User: A lone tryptophan sits near the C-terminus of this target, a tetratricopeptide repeat protein from Cyanophyceae. How does a 76-residue minibinder meet it and the helices around it?

Target: MYNDRGLAQFNLQNYEGAIADFSLAIRLNANDARAYYNRGCACQKHGDEHNAIHDFTQSLRLNPVNVAAYVNRGLARYQLGYQQAAIADLQQAAQGYLHQGETAACHKLLKLLQIQRDTTEWQIASIDA

Starting binder: MSKEEKGITKEEAKEAKAKRIPKLEKEFDELLEEADELREEYEANGGKEPEEYYKKLKKILVKLFKVLPEIGNNPV

Co-folded model of the target and the binder:
């Protein structure tokens, strides 16, 4: 299957080949949430954050409980400077961790989000002179 | 010593990943602890030097966002 070949290419760090194989998987089954998620991961490693966001969004439309897709989309959005959208995705990921009983992961992500909030509030409130 | 170092087995690749991920998770946890310690010191000092505090806190945040993708981006 193209998903398995794409995973092998990803593990060999051939992200361009992985993207091509996951694209073939999607062409064969456009409702394959896994293939969209995998292509998003490969796009992200390849440095193509805009396409990664698109693919994670399609994966989440098809599988709305994939915590990893929320985390990775949030990180891609953060990298592009879409700070509020990134925060929203990471908040969804934290809620997803909690619903899955991953309380340690939830706590760590909430702490990261609090640090983000504190620095943003300082930046807004400070006299940037 | 030299017998299997060139031929990476599936077991060696799995073990290397297993060592890297806990090390990165430890780094993430240490950064969170560093932020807690920085906040406690800042509060204990009466909130003096807020610019230095938030500058250091932002550096921790940048590092946190750098480590998190290395742990989390795993296609399935």
């Amino acid at each position: 299957m193209y998903n398995d070949r794409g995973l092998a290419q990803f593990n060999l760090q051939n992200y361009e080949g992985a993207i091509a194989d996951f694209s073939l998987a999607i062409r064969l089954n456009a409702n394959d949430a896994r293939a969209y998620y995998n292509r998003g991961c490969a796009c992200q490693k390849h440095g193509d954050e805009h396409n990664a966001i698109h693919d994670f969004t399609q994966s989440l439309r098809l599988n709305p409980v994939n915590v990893a897709a929320y985390v990775n989309r949030g990180l891609a959005r953060y990298q592009l400077g879409y700070q509020q959208a990134a925060i929203a995705d990471l908040q969804q990921a934290a809620q997803g961790y909690l619903h899955q009983g991953e309380t340690a992961a939830c706590h760590k992500l909430l702490k990261l989000l609090q640090i983000q909030r504190d620095t943003t509030e300082w930046q807004i409130a400070s006299i940037d002179a | 010593m030299s017998k299997e170092e060139k031929g990476i087995t599936k077991e060696e690749a799995k073990e290397a990943k297993a060592k890297r991920i806990p090390k990165l998770e430890k780094e993430f946890d240490e950064l969170l602890e560093e932020a807690d310690e920085l906040r406690e010191e800042y509060e204990a000092n009466g909130g003096k030097e807020p610019e230095e505090y938030y500058k250091k806190l932002k550096k921790i945040l940048v590092k946190l966002f750098k480590v998190l993708p290395e742990i989390g981006n795993n296609p399935v």

Advisor: Every structure and binding outcome here is computed, not measured. The binder's second helix reaches that tryptophan, target W122, and lays L57, L61 and F65 along a strip including target T119, I115, L112 and L75. Its first helix forms salt bridges with target K108 and K111, and its tail lies by target Y37 and C41. Each round makes one or more swaps in the incumbent, the best design so far.

User: What does M1N do at the binder's N-terminus?

Advisor: The ranking is about the same. Neither methionine nor asparagine settles against the target from this loop, and the starting design stays.

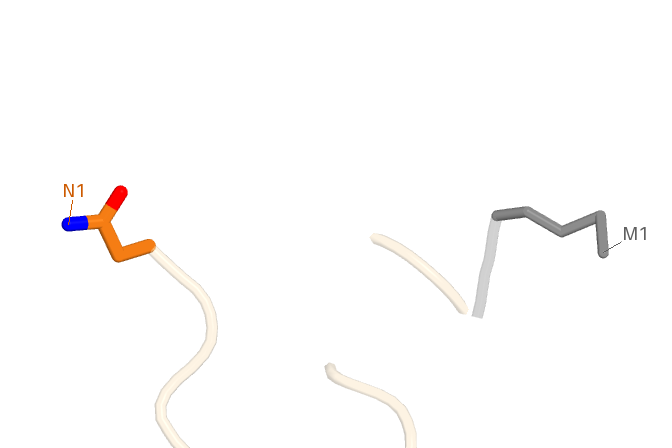
M1N, with no target residue near enough to draw; close-ups show old side chains in gray, new ones in orange and target residues in blue. Only one of the repeated predictions is pictured each time, with dashes for its possible hydrogen bonds; a bond that most other predictions lack is treated as absent in the text.

User: And K58T in the second helix, with N73T in the tail?

Advisor: Predicted binding hardly changes. Binder T58 only grazes target T119. Binder T73 still touches target Q44, but lacks the asparagine's hydrogen bonds to Q44 and the C41 backbone, so those bonds appear dispensable in this pairing.

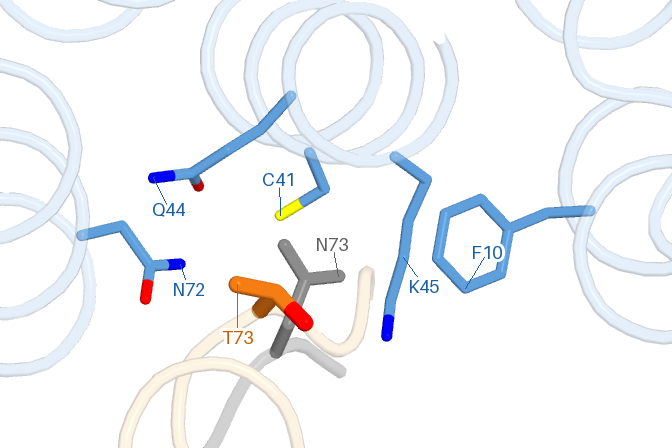
N73T beside target F10, C41, Q44, K45 and N72.

User: How does D36W fare in the first helix?

Advisor: It ranks worse. The aspartate's salt bridge to target K111 gives way to a ring lying against K111, Q114 and I115, and binder F28 leaves target L112. The added surface, even with a new bridge from binder R39 to target D118, apparently fails to repay those losses.

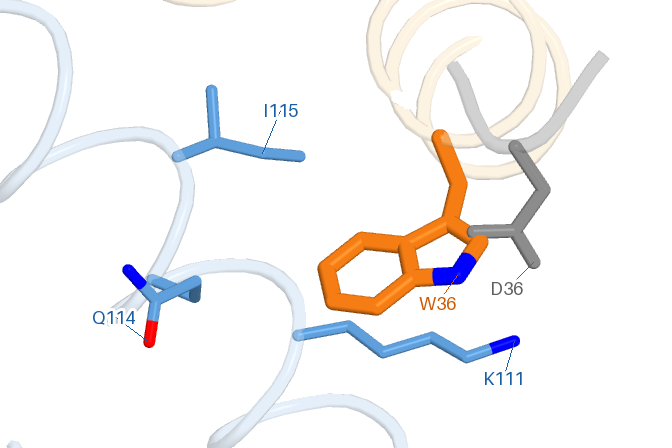
D36W with target K111, Q114 and I115.

User: What about L57N in the second helix?

Advisor: The predicted effect is negative. Leucine rests against target I115 and T119, whereas asparagine hydrogen-bonds to T119 and loses I115. Nonpolar cover probably matters more here than a hydrogen bond that water could also supply.

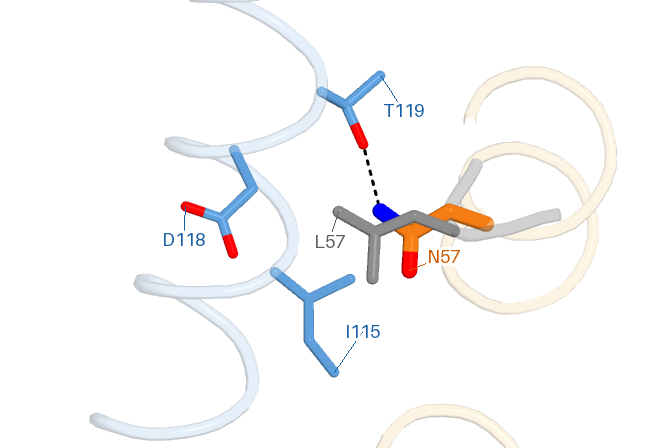
L57N near target I115, D118 and T119.

User: And N74Q in the tail?

Advisor: This is predicted to bind better and becomes the incumbent. Both residues bond to target Y37 through the backbone, so local contacts don't explain the gain. Elsewhere, binder A13 meets target L12 and binder K17 bonds to target N11, while binder F28 leaves target K108.

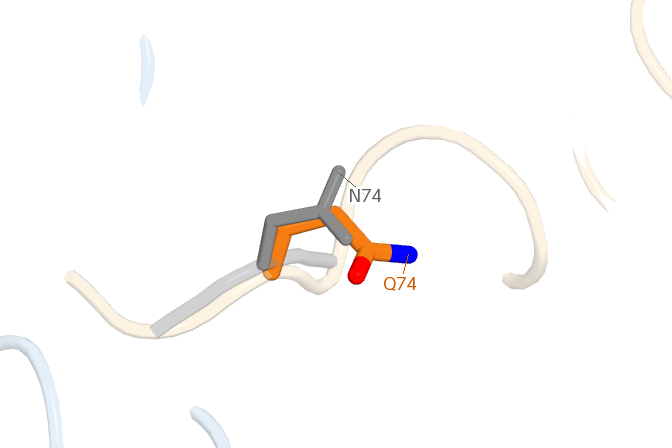
N74Q, with no target residue close enough to show.

User: What comes of K17R with R39I, both in the first helix?

Advisor: A predicted loss. Binder R17 lacks the lysine's hydrogen bond to target N11, and binder I39 trades a salt bridge with target D118 for contact with W122. Binder L38 and Y42 also gather at that tryptophan. Either lost polar link could be responsible.

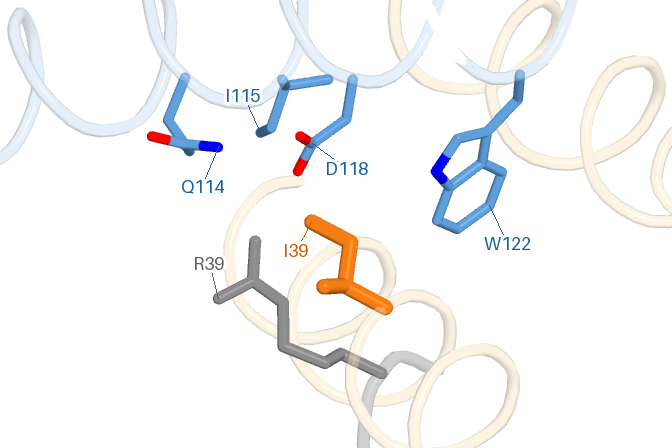
R39I among target Q114, I115, D118 and W122.

User: How about L61K and F65Q in the second helix?

Advisor: Together they rank worse. Binder K61 keeps target I115 and Q116 and adds a hydrogen bond to T119. Binder F65 spans target L75, Y78, L90 and L112, of which glutamine retains only Y78. Losing that hydrophobic contact is a plausible cause, though this round cannot separate the swaps.

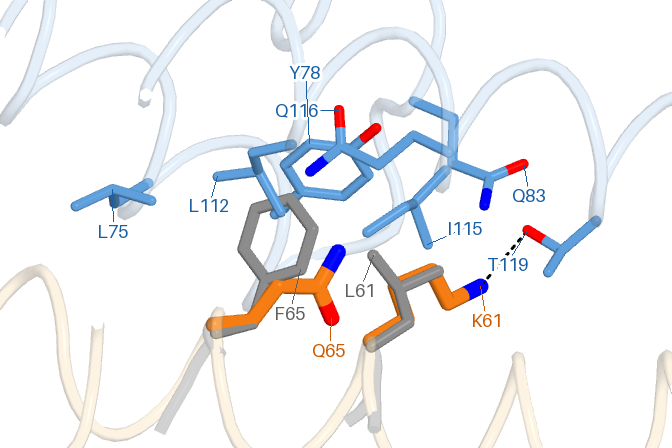
L61K and F65Q with target L75, Y78, L112, I115, Q116 and T119.

User: And L57W with L64K, on the same helix?

Advisor: That pair is predicted to bind far worse. The leucines cover target I115, T119 and L112, but the variant cannot be placed reliably, so its contacts are unknown. A bulky ring might crowd the interface, or a charge might sit poorly beside target L112.

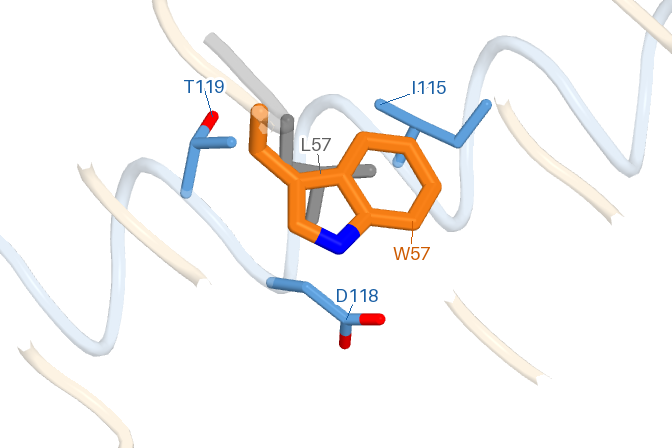
L57W overlaid on the earlier pose, by target I115, D118 and T119.

User: What about L32F in the first helix and E70W in the second?

Advisor: The design ranks worse. Binder F32 keeps target K108 and K111 and adds L112 and I115. Binder W70 leans on target K45 but cannot form glutamate's salt bridge, and binder K17 loses target N11. Lost polar pairing or extra bulk may outweigh the new contacts.

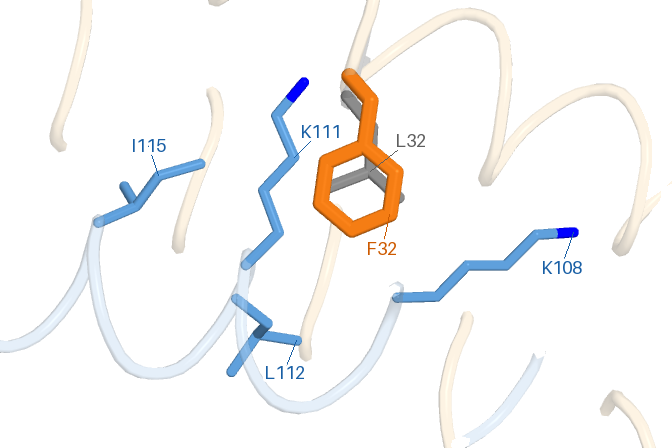
L32F facing target K108, K111, L112 and I115.

User: What does F65E do alone?

Advisor: It brings a predicted loss. Glutamate holds target Y78 and hydrogen-bonds to Q116, but gives up L75, L90 and L112. As with glutamine, a polar side chain seems a poor partner for this leucine-rich patch.

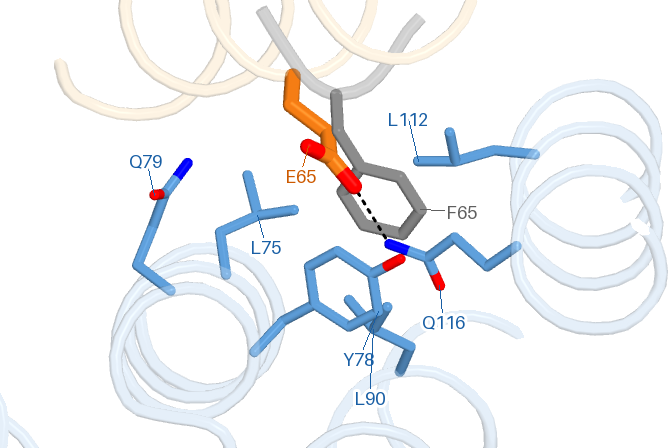
F65E amid target L75, Y78, Q79, L90, L112 and Q116.

User: And P69F with G72H, toward the end of the second helix?

Advisor: The predicted effect is positive, and both join N74Q in the incumbent. Binder F69 keeps proline's contact with target L75 and extends to Q44 and K45. Binder H72 retains the backbone bond to target N72, adds one to Y37, touches V71 and hydrogen-bonds to Y97. Binder L61 also gains target L112, though first-helix contacts with target A8, N11 and L12 lapse. The larger side chains plausibly fill unused space, but neither can be credited alone.

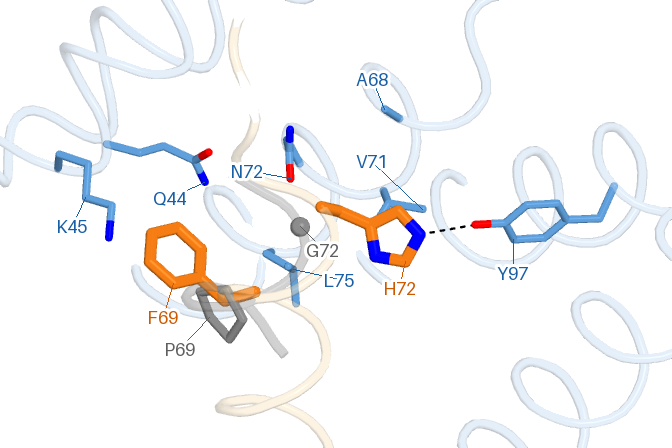
P69F and G72H with target Q44, K45, V71, N72, L75 and Y97.

User: How does D29S fare in the first helix?

Advisor: It ranks level and is not kept. The salt bridge to target K108 becomes a hydrogen bond, which seems an adequate substitute.

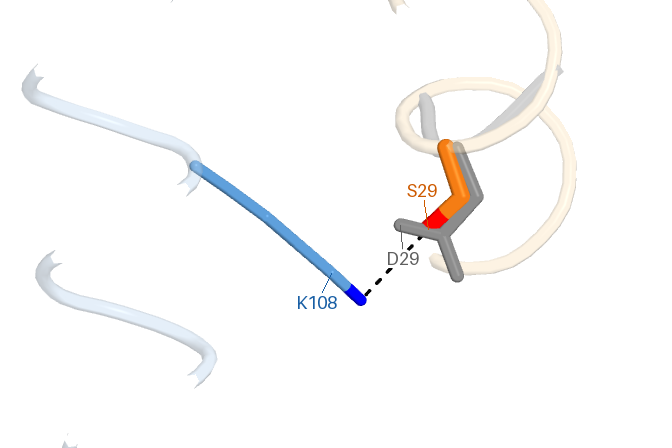
D29S next to target K108.

User: What if D29S comes with S2A in the N-terminal loop?

Advisor: The predicted effect is neutral. Binder S29 again bonds to target K108, and position 2 stays free. Binder E51 loses target W122 and binder E70 loses its bridge to target K45, at no evident cost.

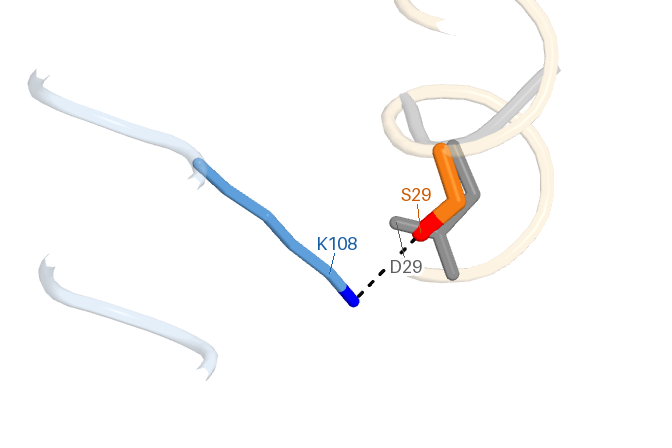
D29S and target K108 in the double swap.

User: And S2A by itself?

Advisor: There is no clear predicted gain or loss. Neither serine nor alanine has a lasting partner on the target, so the hydroxyl probably contributes little.

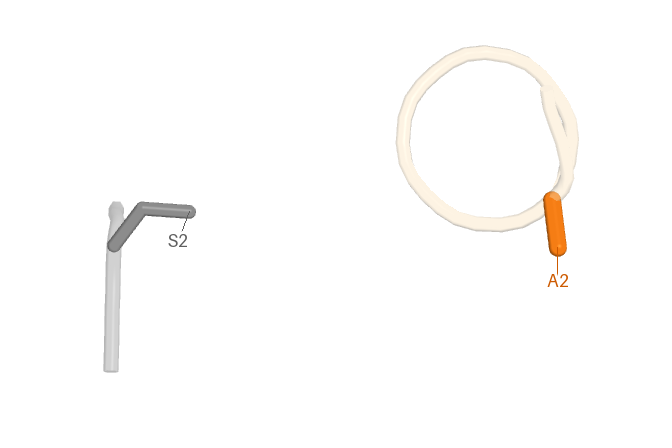
S2A, with no target residue within drawing range.

User: What does L61K do by itself?

Advisor: It ranks alongside the incumbent. Lysine loses target L112 but keeps I115 and Q116, and hydrogen-bonds to Q116 and T119. Its long carbon chain may stand in for leucine while its tip finds polar partners. This points toward F65Q in the earlier paired loss, although the incumbent has since changed.

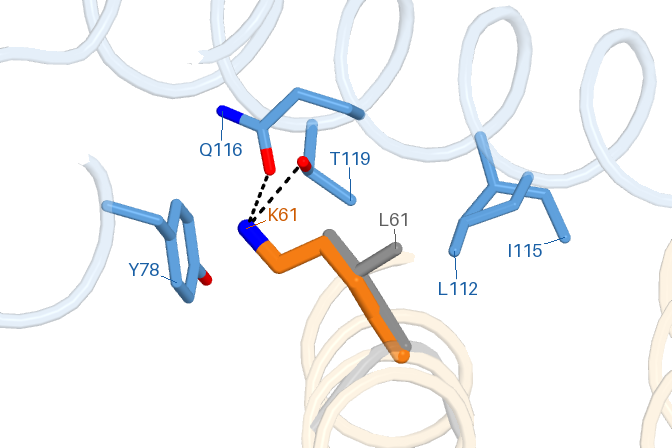
L61K among target Y78, L112, I115, Q116 and T119.

User: How about E5L in the N-terminal loop?

Advisor: It is predicted to bind about equally well. Glutamate has no persistent hold on the target, and leucine finds none either.

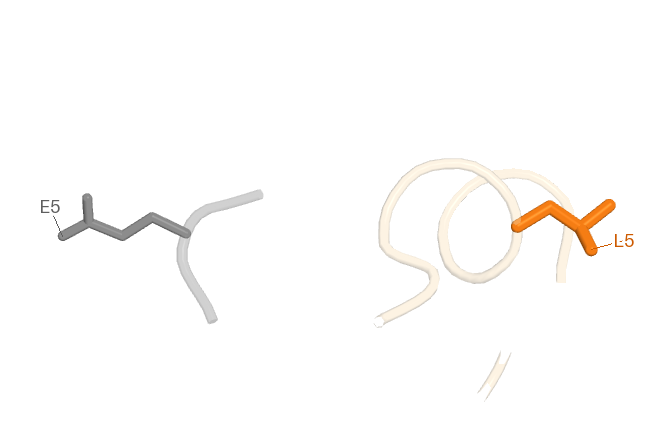
E5L, with no target residue nearby to display.

User: And E40A in the first helix with E51K in the second?

Advisor: The ranking holds steady. Binder position 40 stays off the interface, and position 51 touches target W122 with either charge, perhaps through the carbon stem both side chains have.

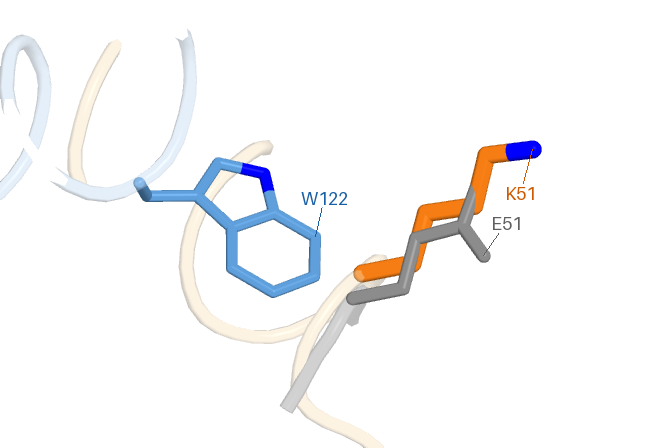
E51K beside target W122.

User: What about P50S, early in the second helix?

Advisor: Predicted binding is essentially unchanged. Proline and serine each merely brush target W122, so little seems at stake.

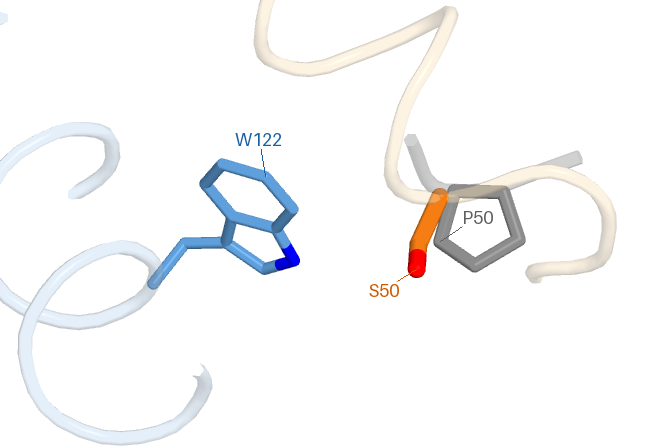
P50S near target W122.

User: And A16V in the first helix together with L61K?

Advisor: The pair ranks about the same, so the incumbent stands. Binder position 16 stays clear of the target, while binder K61 again exchanges target L112 for hydrogen bonds to Q116 and T119.

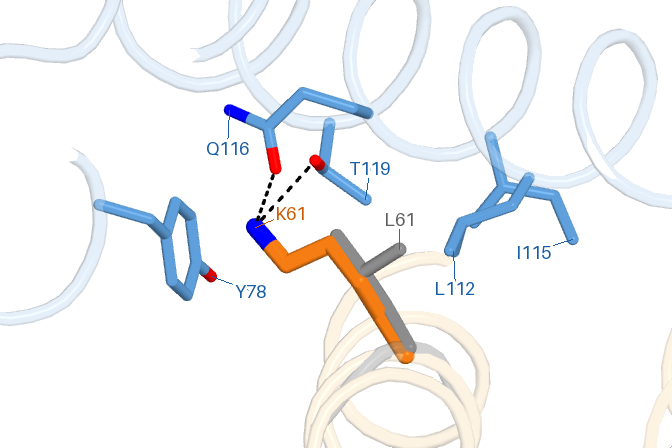
L61K in the double swap, with target Y78, L112, I115, Q116 and T119.

User: Which design is best overall?

Advisor: The one carrying N74Q, P69F and G72H ranks better than the start, and its interface is predicted with confidence.

Final binder: MSKEEKGITKEEAKEAKAKRIPKLEKEFDELLEEADELREEYEANGGKEPEEYYKKLKKILVKLFKVLFEIHNQPV

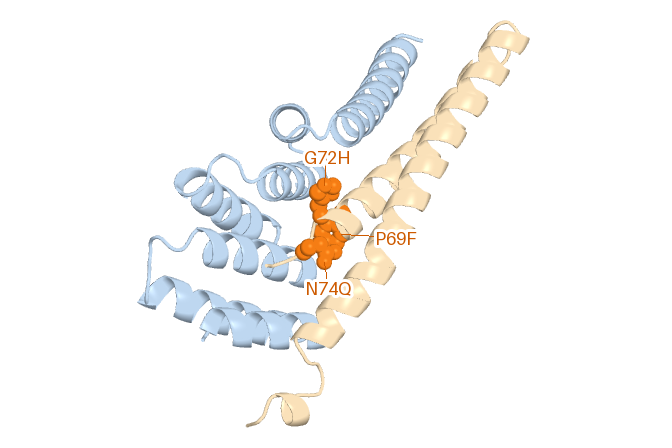
The final complex, with the target pale blue, the binder pale orange and the side chains from N74Q, P69F and G72H as orange spheres.

User: What does this target want from a binder?

Advisor: The predictions favor a hydrophobic face on the second helix: leucine at binder 57 against target I115, phenylalanine at 65 against target L75, Y78 and L112, and leucines at 64 and 68 alongside. Binder 61 accepts leucine or lysine. Farther along, they favor binder F69 and H72 as a pair, reaching target Q44, K45, V71 and Y97, and glutamine at 74, in a tail that bonds through its backbone to target R34, Y37 and N38.

On the first helix, aspartate is favored over tryptophan at binder 36, opposite target K111, while aspartate or serine serves at 29. Binder Y54 covers target W122, and the swaps tried at binder 50, 51 and the N-terminal loop make little difference.

The predictions argue against asparagine at binder 57 or glutamate at 65, even though each gains a hydrogen bond. They also disfavor the variants that trade a salt bridge for hydrophobic bulk, and most strongly the combination of tryptophan at binder 57 with lysine at 64.